# Side-chain choices for an antibody Fv against UPF0102 protein DCR65_00525

One loop arginine stands out at this site on DCR65_00525, a UPF0102 protein from Gammaproteobacteria: two heavy-chain loops of the starting Fv converge on it. All structures and binding changes here are computational predictions, not experimental observations.

Target: MTRHVEPPAPPADQRHARGRAAEQAALTAAESAGFSLVARNYRCRRGEIDLILTDQGVLVFVEVRYRSHPAFGDGAASITATKRRRIIAAATHFLGTCYRRTLPPCRFDVVSVSPPNYRVDWIRNAFGLDF

Starting Fv: VH: QVQLVQSGAEVKKPGASVKVSCKASGYTFEDYFMHWVRQAPGQGLEWIGYIDPDTGKPYYNQKFKNRVTMTRDTSTSTAYMELSRLRSEDTAVYYCARSDDADPASLFAMDIWGQGTTLTVSS VL: DIQMTQSPSSLSASVGDRVTITCKASQSLRFMGFNLLNWYQQKPGKAPKLLIYAASTLQSGVPSRFSGSGSGTDFTLTISPVQAEDFATYYCQQGFSTPLTFGAGTKLELK

Predicted complex (target, then binder):
Amino acid sequence: MTRHVEPPAPPADQRHARGRAAEQAALTAAESAGFSLVARNYRCRRGEIDLILTDQGVLVFVEVRYRSHPAFGDGAASITATKRRRIIAAATHFLGTCYRRTLPPCRFDVVSVSPPNYRVDWIRNAFGLDF
Amino acid sequence: QVQLVQSGAEVKKPGASVKVSCKASGYTFEDYFMHWVRQAPGQGLEWIGYIDPDTGKPYYNQKFKNRVTMTRDTSTSTAYMELSRLRSEDTAVYYCARSDDADPASLFAMDIWGQGTTLTVSS
Amino acid sequence: DIQMTQSPSSLSASVGDRVTITCKASQSLRFMGFNLLNWYQQKPGKAPKLLIYAASTLQSGVPSRFSGSGSGTDFTLTISPVQAEDFATYYCQQGFSTPLTFGAGTKLELK
């Protein structure tokens, strides 16, 4: 008699470690491309942003996604409207609290991180304020 | 309904201080920046600064930085502005006003205003 | 600091007229596809009331006879047709850079 046994889900600390590793891979790729880190894991009441960077005076708000199955490689453009709204809310709050004199030029980028070895696929200007 | 209700009129002598209150109701207090704007008699509008009520961090127009203090009490949904070392030219109506902290289209657009607090500074 | 220049400083109109008020910023107010320019109405003894934000978006509860246009540095508030309750002072305000600044105002008077 053969029993079907489902493998257990990874513990929460392993999922958090994978998320941090994906963000680190994105940050490493950004720094190699000449970007500078401003903040990571910025949060406010109405949203959050994984990375905030500068690229030649442009403030770049980055959503980092880990994709365990990169088949059909079209995931960067599929961020939900709800998720985009939360990123925009956090970016707005950051600008209102941290860039008080003059608003800099800004953009929103999406980074997909996938196996093998945390491969980084970077999409510049992945969305705007009006979707 | 959303409203901002301010404390009553004040008469002060030069050199004194004043503290104006602005009580919010009908909305989530921490989701809106609170601005203070004044208007001298017969004059236009002058922005004094704002506070982020979520963090308590204030941002002042440099014209007032050494004389103004903005605070808030989240348990009573009340913002405060204190102006020190008063001069006769501080005679004005002082308004509180809110702006959405998370909507880029309305960033620093003041959609709801208090009724105003008249300050008279005279010897 | 961003200077906001309103014109005219005052104008007279009759009920039913089309009125245009202009506002010029000393630098661009454009931010990510929005123009951070707001319009307020103020009647004597009253607080300002927001009419328009992001240059052209009508605030909830404001009549459609008010409209805003423009981009970058040049902006226009249009009232058409003017009603009796529209005689007031109008202010533009930039939300792009601190200190936030207002125009000097335009007083709309009954002819």

That arginine is Arg46. Binder residues carry a VH or VL label, and unlabeled residues belong to the target. Numbering runs sequentially along each chain. Each round modifies the working design, meaning the best so far.

## The heavy-chain loops and CDR-L1

Round 1 models VH Ala102Gly, which appears to leave predicted binding unaffected. The CDR-H3 alanine rests against Arg46 and Ala89, whereas glycine only grazes them, Ile88 and Thr92. The methyl group seems to contribute little. As with every tie, the working design stays unchanged.

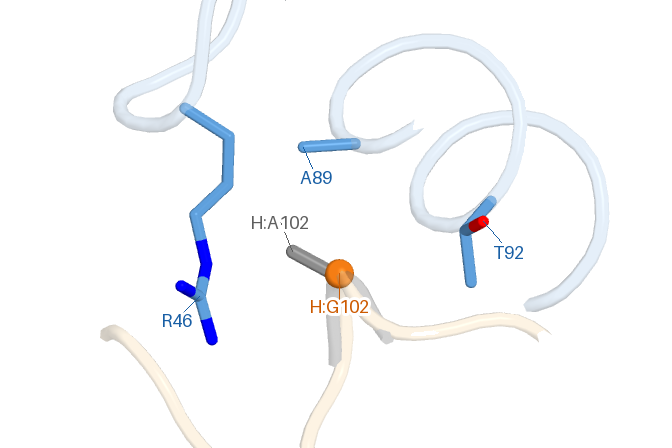
VH Ala102Gly beside Arg46, Ala89 and Thr92, with the old side chain gray, the new orange and target residues blue. These views use one predicted model apiece and draw its polar contacts as dashes; the text goes by what most predictions agree on, which may be fewer bonds.

In round 2, the VH Tyr59Lys + VL Phe31Val mutant is expected to bind far less avidly than the working design. The CDR-H2 tyrosine hydrogen-bonds to the Thr97 backbone and touches Arg100, while the CDR-L1 phenylalanine covers Leu95, Leu103 and Cys106. The mutant cannot be placed reliably, so its contacts are unknown. Lost hydrophobic cover or a positive charge near Arg100 could be responsible.

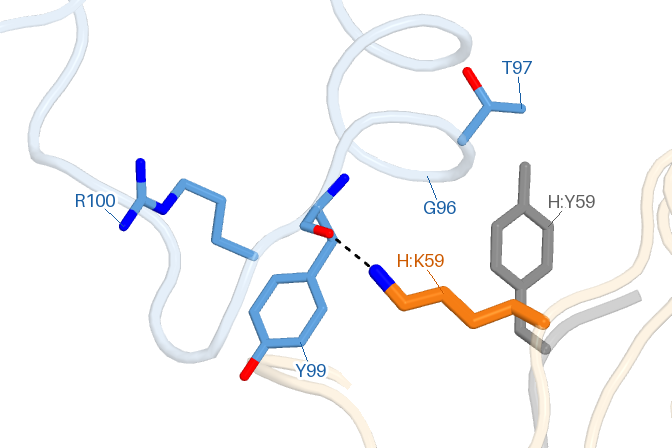
VH Tyr59Lys with Gly96, Thr97, Tyr99 and Arg100.

Round 3's VH Ala102Gly + VH Pro104Leu makes for an essentially unchanged binder in the prediction. Glycine again loosens contact with Arg46 and Ala89. Leucine keeps proline's contacts with Ile88, Thr92 and Leu129, reaches Phe108 and bonds to Thr92 through its backbone, without a net benefit.

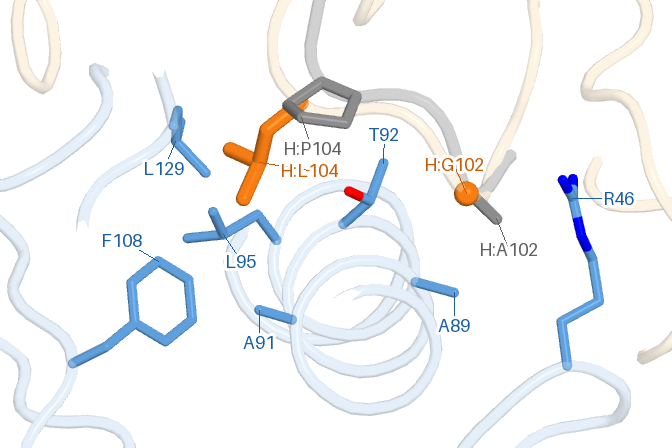
VH Ala102Gly + VH Pro104Leu with Arg46, Thr92, Phe108 and Leu129.

Round 4 tries VH Glu30Ser + VH Phe33Asp, which appears to impair modeled binding severely. The original CDR-H1 residues lie against Arg45 and Gly96, respectively, and no dependable pose emerges for the variant. Burying a carboxylate where a ring sat is plausibly costly, but neither substitution is tested alone.

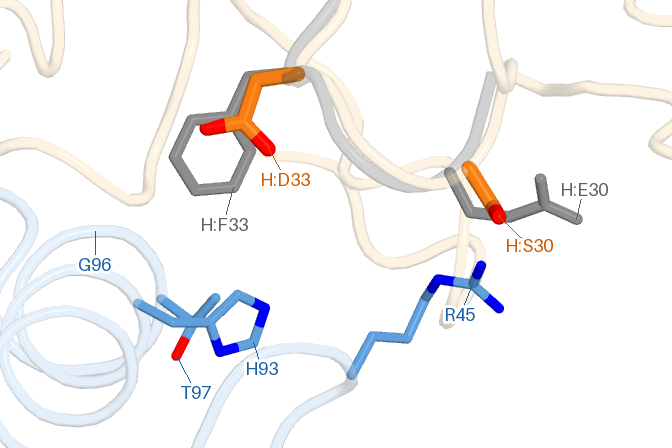
VH Glu30Ser + VH Phe33Asp laid onto the earlier design's pose, with Arg45, His93, Gly96 and Thr97.

The VH Tyr59Gln mutant of round 5 is predicted to bind much as the working design does. Glutamine gives up tyrosine's packing against Thr97 and Arg100 but hydrogen-bonds to the backbones of both Gly96 and Thr97. Polar contacts may compensate for the missing ring.

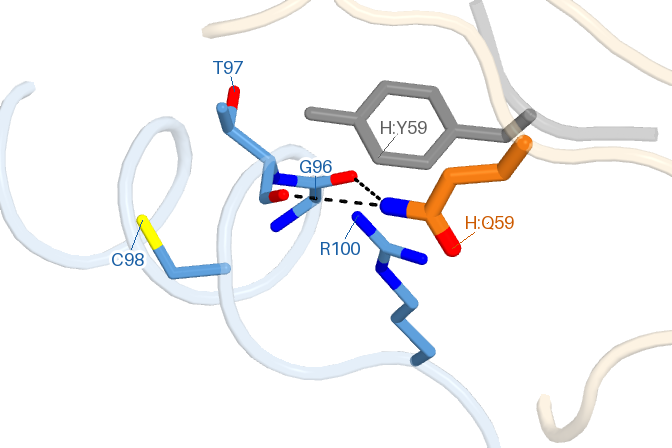
VH Tyr59Gln near Gly96, Thr97, Cys98 and Arg100.

## Around Leu103 and the Arg101 loop

In round 6, VL Phe96Met makes for a better predicted binder and is carried forward. Both side chains at this CDR-L3 position sit against Thr102 and Leu103, and the main-chain hydrogen bond with Leu103 persists. Elsewhere, VH Phe33 gains contact with His93. Flexible methionine may fit more comfortably, though the unchanged local contacts do not explain the gain.

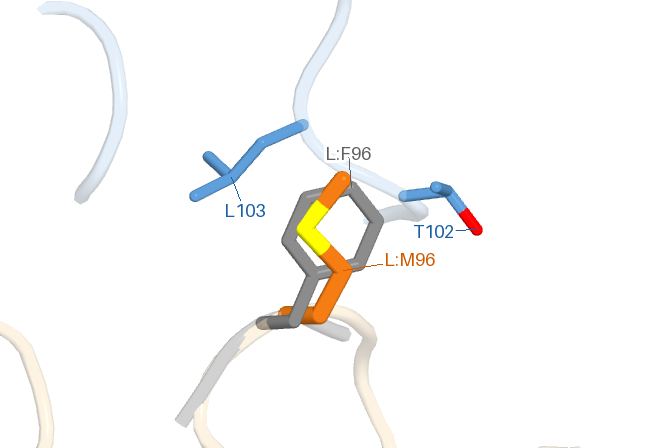
VL Phe96Met beside Thr102 and Leu103.

Round 7 models VH Asp52Tyr + VL Phe31Val, and predicted binding falls sharply. Tyrosine retains aspartate's His93 hydrogen bond and Thr97 contact and adds packing against His93, but VH Phe33, VH Tyr50 and VH Asp54 each lose a contact. Valine holds Leu103 while releasing Leu95 and Cys106, although VL Met32 picks up Leu95. Both variants containing this valine fare badly, which casts suspicion on it without isolating it.

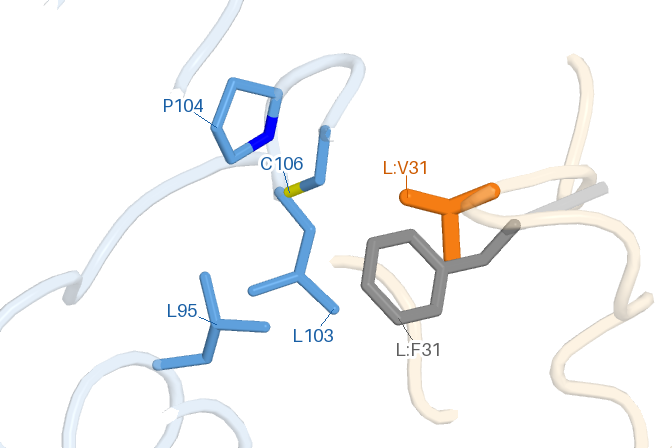
VL Phe31Val with Leu95, Leu103, Pro104 and Cys106.

Round 8's VL Phe34Leu + VL Thr98Arg mutant is expected to bind more avidly, and it becomes the working design. Leucine preserves the Leu129 contact. Where threonine bonded to the Arg100 backbone, arginine also reaches the Gly96 backbone and pairs its own main chain with Arg101. Framework residue VL Asp1 gains a salt bridge to Arg101, and VH Lys57 no longer sits near the like-charged Arg100. These gains may outweigh the lost packing of VH Phe33 against His93 and VH Tyr50 against Gly96, but the credit belongs to the pair.

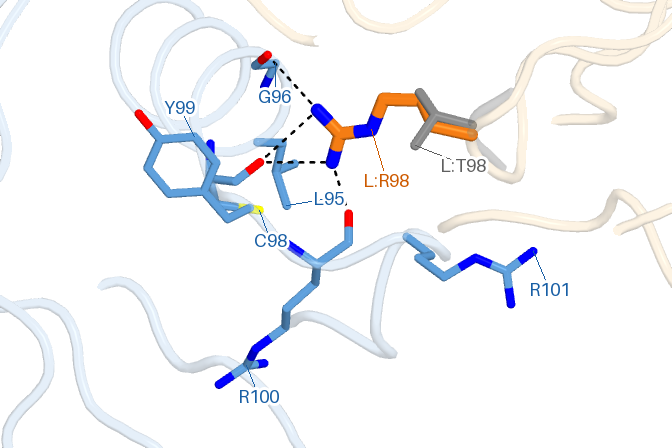
VL Thr98Arg with Gly96, Tyr99, Arg100 and Arg101.

## CDR-H3 and the Arg46 region

Round 9's VH Asp103Glu makes for a binder of about equal computed strength. Either acid merely brushes Thr92, so the extra methylene seems to have little to engage.

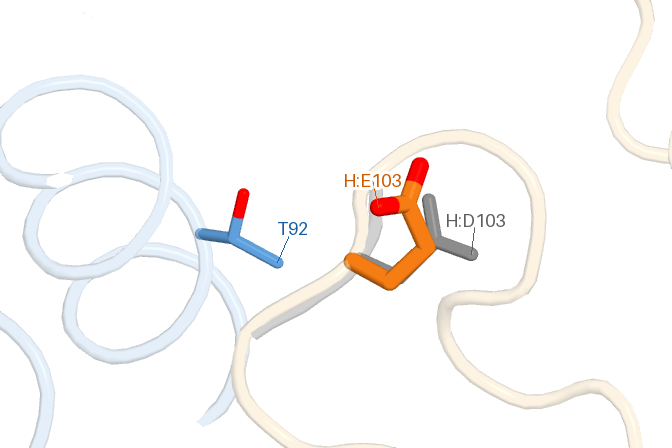
VH Asp103Glu beside Thr92.

Round 10 tests VH Ala102Ser + VL Ser97Leu, which appears to weaken modeled binding. The new VH serine keeps Ala89 and trades packing against Arg46 for a hydrogen bond. The VL leucine leans on Arg101 and Thr102 but cannot make the old hydroxyl's bond to Thr102. That loss is a plausible cause, as is the cost of desolvating the new serine.

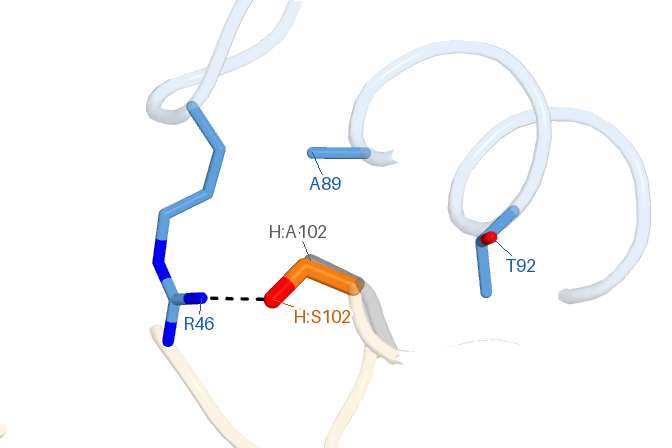
VH Ala102Ser with Arg46, Ala89 and Thr92.

In round 11, the VH Ala102Gly mutant is predicted to match the working design. Alanine's contacts with Arg46 and Ala89 again fade to glancing ones, so the methyl looks dispensable with the altered light chain too.

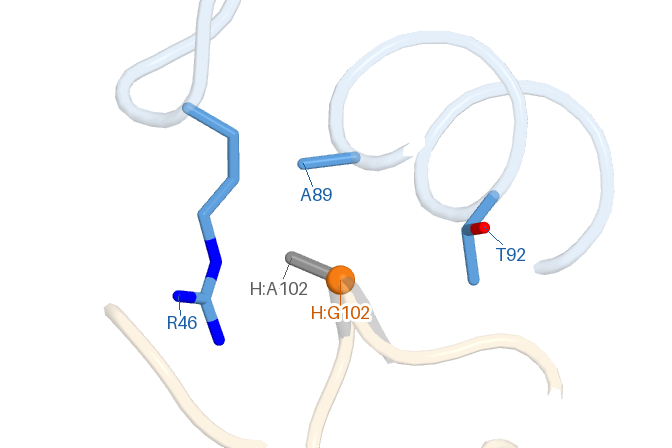
VH Ala102Gly near Arg46, Ala89 and Thr92.

Round 12's VH Tyr59Phe + VH Asp101Ser makes for a stronger predicted binder, and both are kept. By now the tyrosine only skims Cys98 and Arg101, whereas phenylalanine settles against Thr97. Serine replaces aspartate's Arg46 salt bridge with a hydrogen bond and keeps the main-chain bond to His93, though not the packing there. VH Asp31 gains a salt bridge to Arg46, which VH Asp100 also engages. The removed acid may therefore have been redundant, although either substitution could drive the gain.

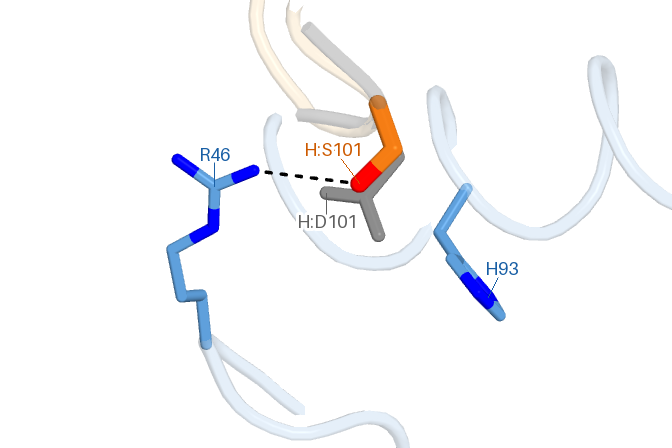
VH Asp101Ser with Arg46 and His93.

Round 13 models VH Asp54Glu + VH Ala102Gly, and predicted binding stays about level. Glutamate keeps the Arg45 contact, reaches Cys44 and hydrogen-bonds to His93 and the Arg45 backbone. Glycine again sits loosely by Arg46 and Ala89. VH Asp31 loses its Arg46 bridge and VH Phe59 its Thr97 contact, perhaps offsetting the additions.

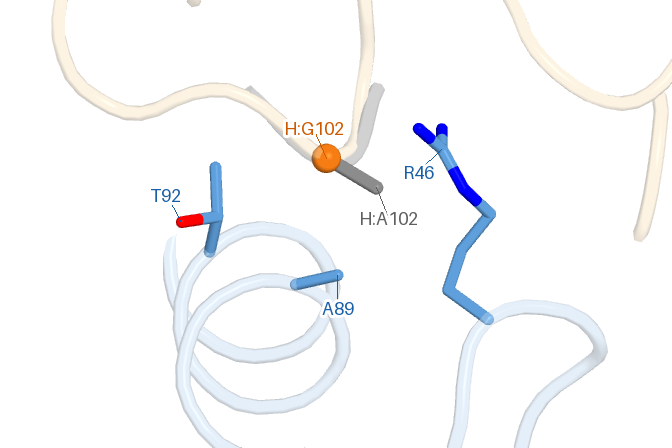
VH Ala102Gly alongside Arg46, Ala89 and Thr92.

## The target helix and its flanking loops

The VH Thr28Glu + VL Ser97Glu mutant of round 14 is expected to bind about as well as the working design. The VH glutamate turns a faint Arg45 contact into a salt bridge, and VH Glu30 bridges there too. The VL glutamate pairs with Arg101 while preserving serine's hydrogen bond to Thr102. These charge pairs may only repay the cost of shedding water.

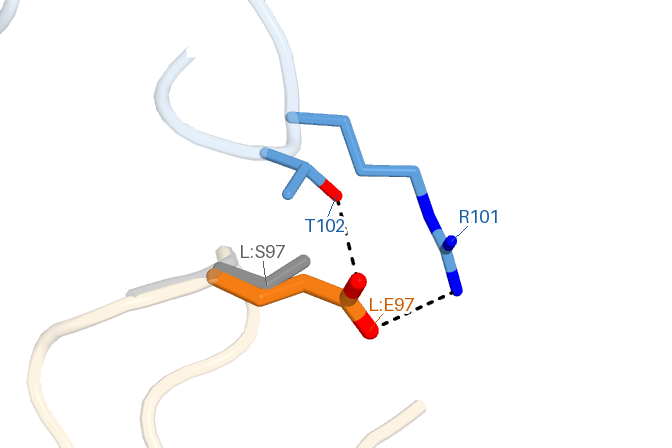
VL Ser97Glu beside Arg101 and Thr102.

In round 15, VH Asp52Gln + VL Arg98Glu makes for a worse predicted binder. Glutamine still bonds to His93 and touches Thr97. Glutamate keeps the main-chain pairing with Arg101 but loses arginine's bonds to the Gly96 and Arg100 backbones, probably because a carboxylate cannot donate hydrogen bonds to carbonyls. The heavy chain may share the blame: VH Phe33 leaves Thr97 and VH Asp54 leaves Arg45, although VH Tyr50 regains packing against Gly96.

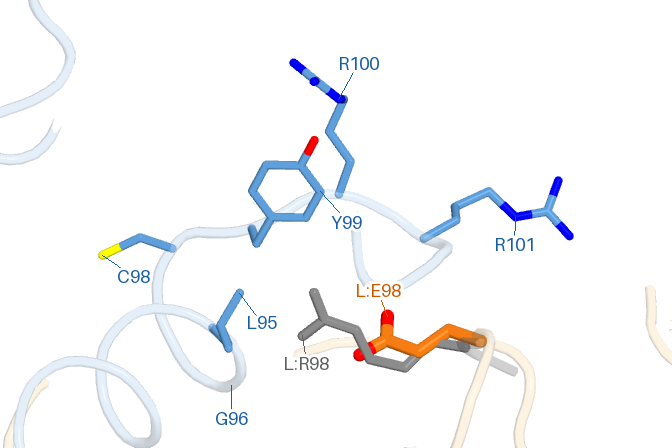
VL Arg98Glu with Gly96, Tyr99, Arg100 and Arg101.

Round 16 examines VL Leu36Gly, which appears to leave modeled binding unaffected. This CDR-L1 leucine hardly reaches Leu103, and glycine makes no lasting contact, suggesting a peripheral position. VL Arg98 gains packing against Arg101 while VL Phe31 loses Cys106.

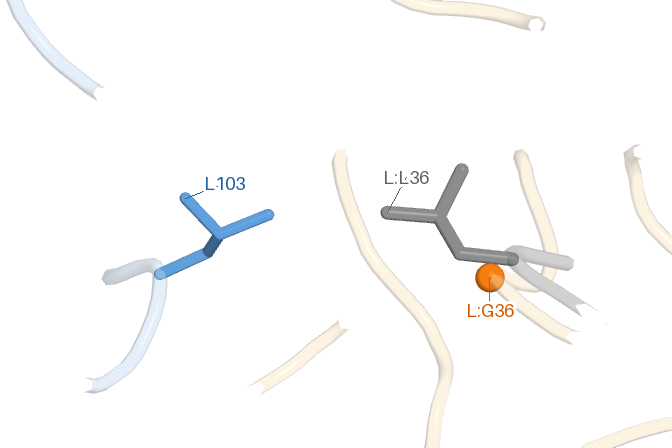
VL Leu36Gly near Leu103.

Round 17's VH Phe59Trp + VH Leu107Val mutant is predicted to bind on a par with the working design. Tryptophan exchanges Thr97 for Tyr99, Arg100 and Arg101, and valine maintains leucine's Thr92 contact. The larger ring's reach may be balanced by the loss of the VH Ser101 bond to Arg46.

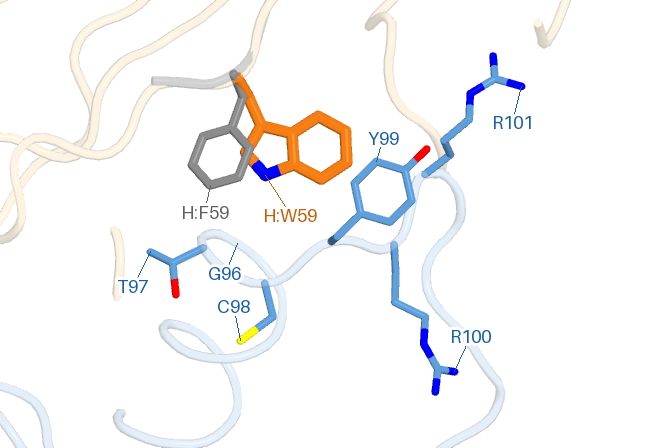
VH Phe59Trp with Thr97, Tyr99, Arg100 and Arg101.

## The whole interface

The best design is that of round 12, carrying VH Tyr59Phe + VH Asp101Ser + VL Phe34Leu + VL Phe96Met + VL Thr98Arg. It is predicted to bind far better than the start, with a confidently modeled interface.

Final Fv: VH: QVQLVQSGAEVKKPGASVKVSCKASGYTFEDYFMHWVRQAPGQGLEWIGYIDPDTGKPFYNQKFKNRVTMTRDTSTSTAYMELSRLRSEDTAVYYCARSDSADPASLFAMDIWGQGTTLTVSS VL: DIQMTQSPSSLSASVGDRVTITCKASQSLRFMGLNLLNWYQQKPGKAPKLLIYAASTLQSGVPSRFSGSGSGTDFTLTISPVQAEDFATYYCQQGMSRPLTFGAGTKLELK

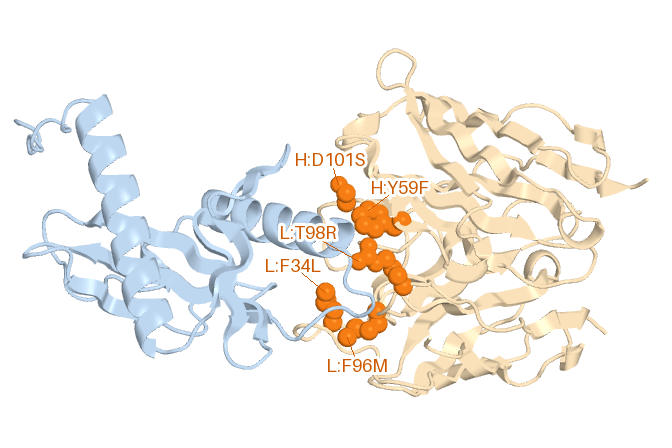
The final complex, with the target pale blue, the binder pale orange and side chains that differ from the start as orange spheres.

Around Arg45, Arg46 and His93, the predictions favor acids at VH 31, VH 52 and VH 100, with a small hydrogen-bonding residue at VH 101. Additional salt bridges to Arg45 and Arg101 bring no evident benefit.

Across the nonpolar surface, they favor rings at VH 33, over Gly96 and Thr97, and at VL 31, over Leu95, Leu103 and Cys106. VL Met32 and VL Leu34 cover Leu129. Methionine at VL 96, against Thr102 and Leu103, is the only improvement isolated to one substitution.

Along the Arg101 loop, they favor a hydrogen-bond partner for Thr102 at VL 97 and a long donor such as arginine at VL 98, which reaches the target backbone despite the loop's positive charge. VH 59 accepts several aromatic or neutral polar residues, and VH 102 takes alanine or glycine.

The predictions argue against shrinking VL 31, putting acids at VH 33 or VL 98, enlarging VH 52 or making VL 97 nonpolar, though each of these warnings rests on paired substitutions.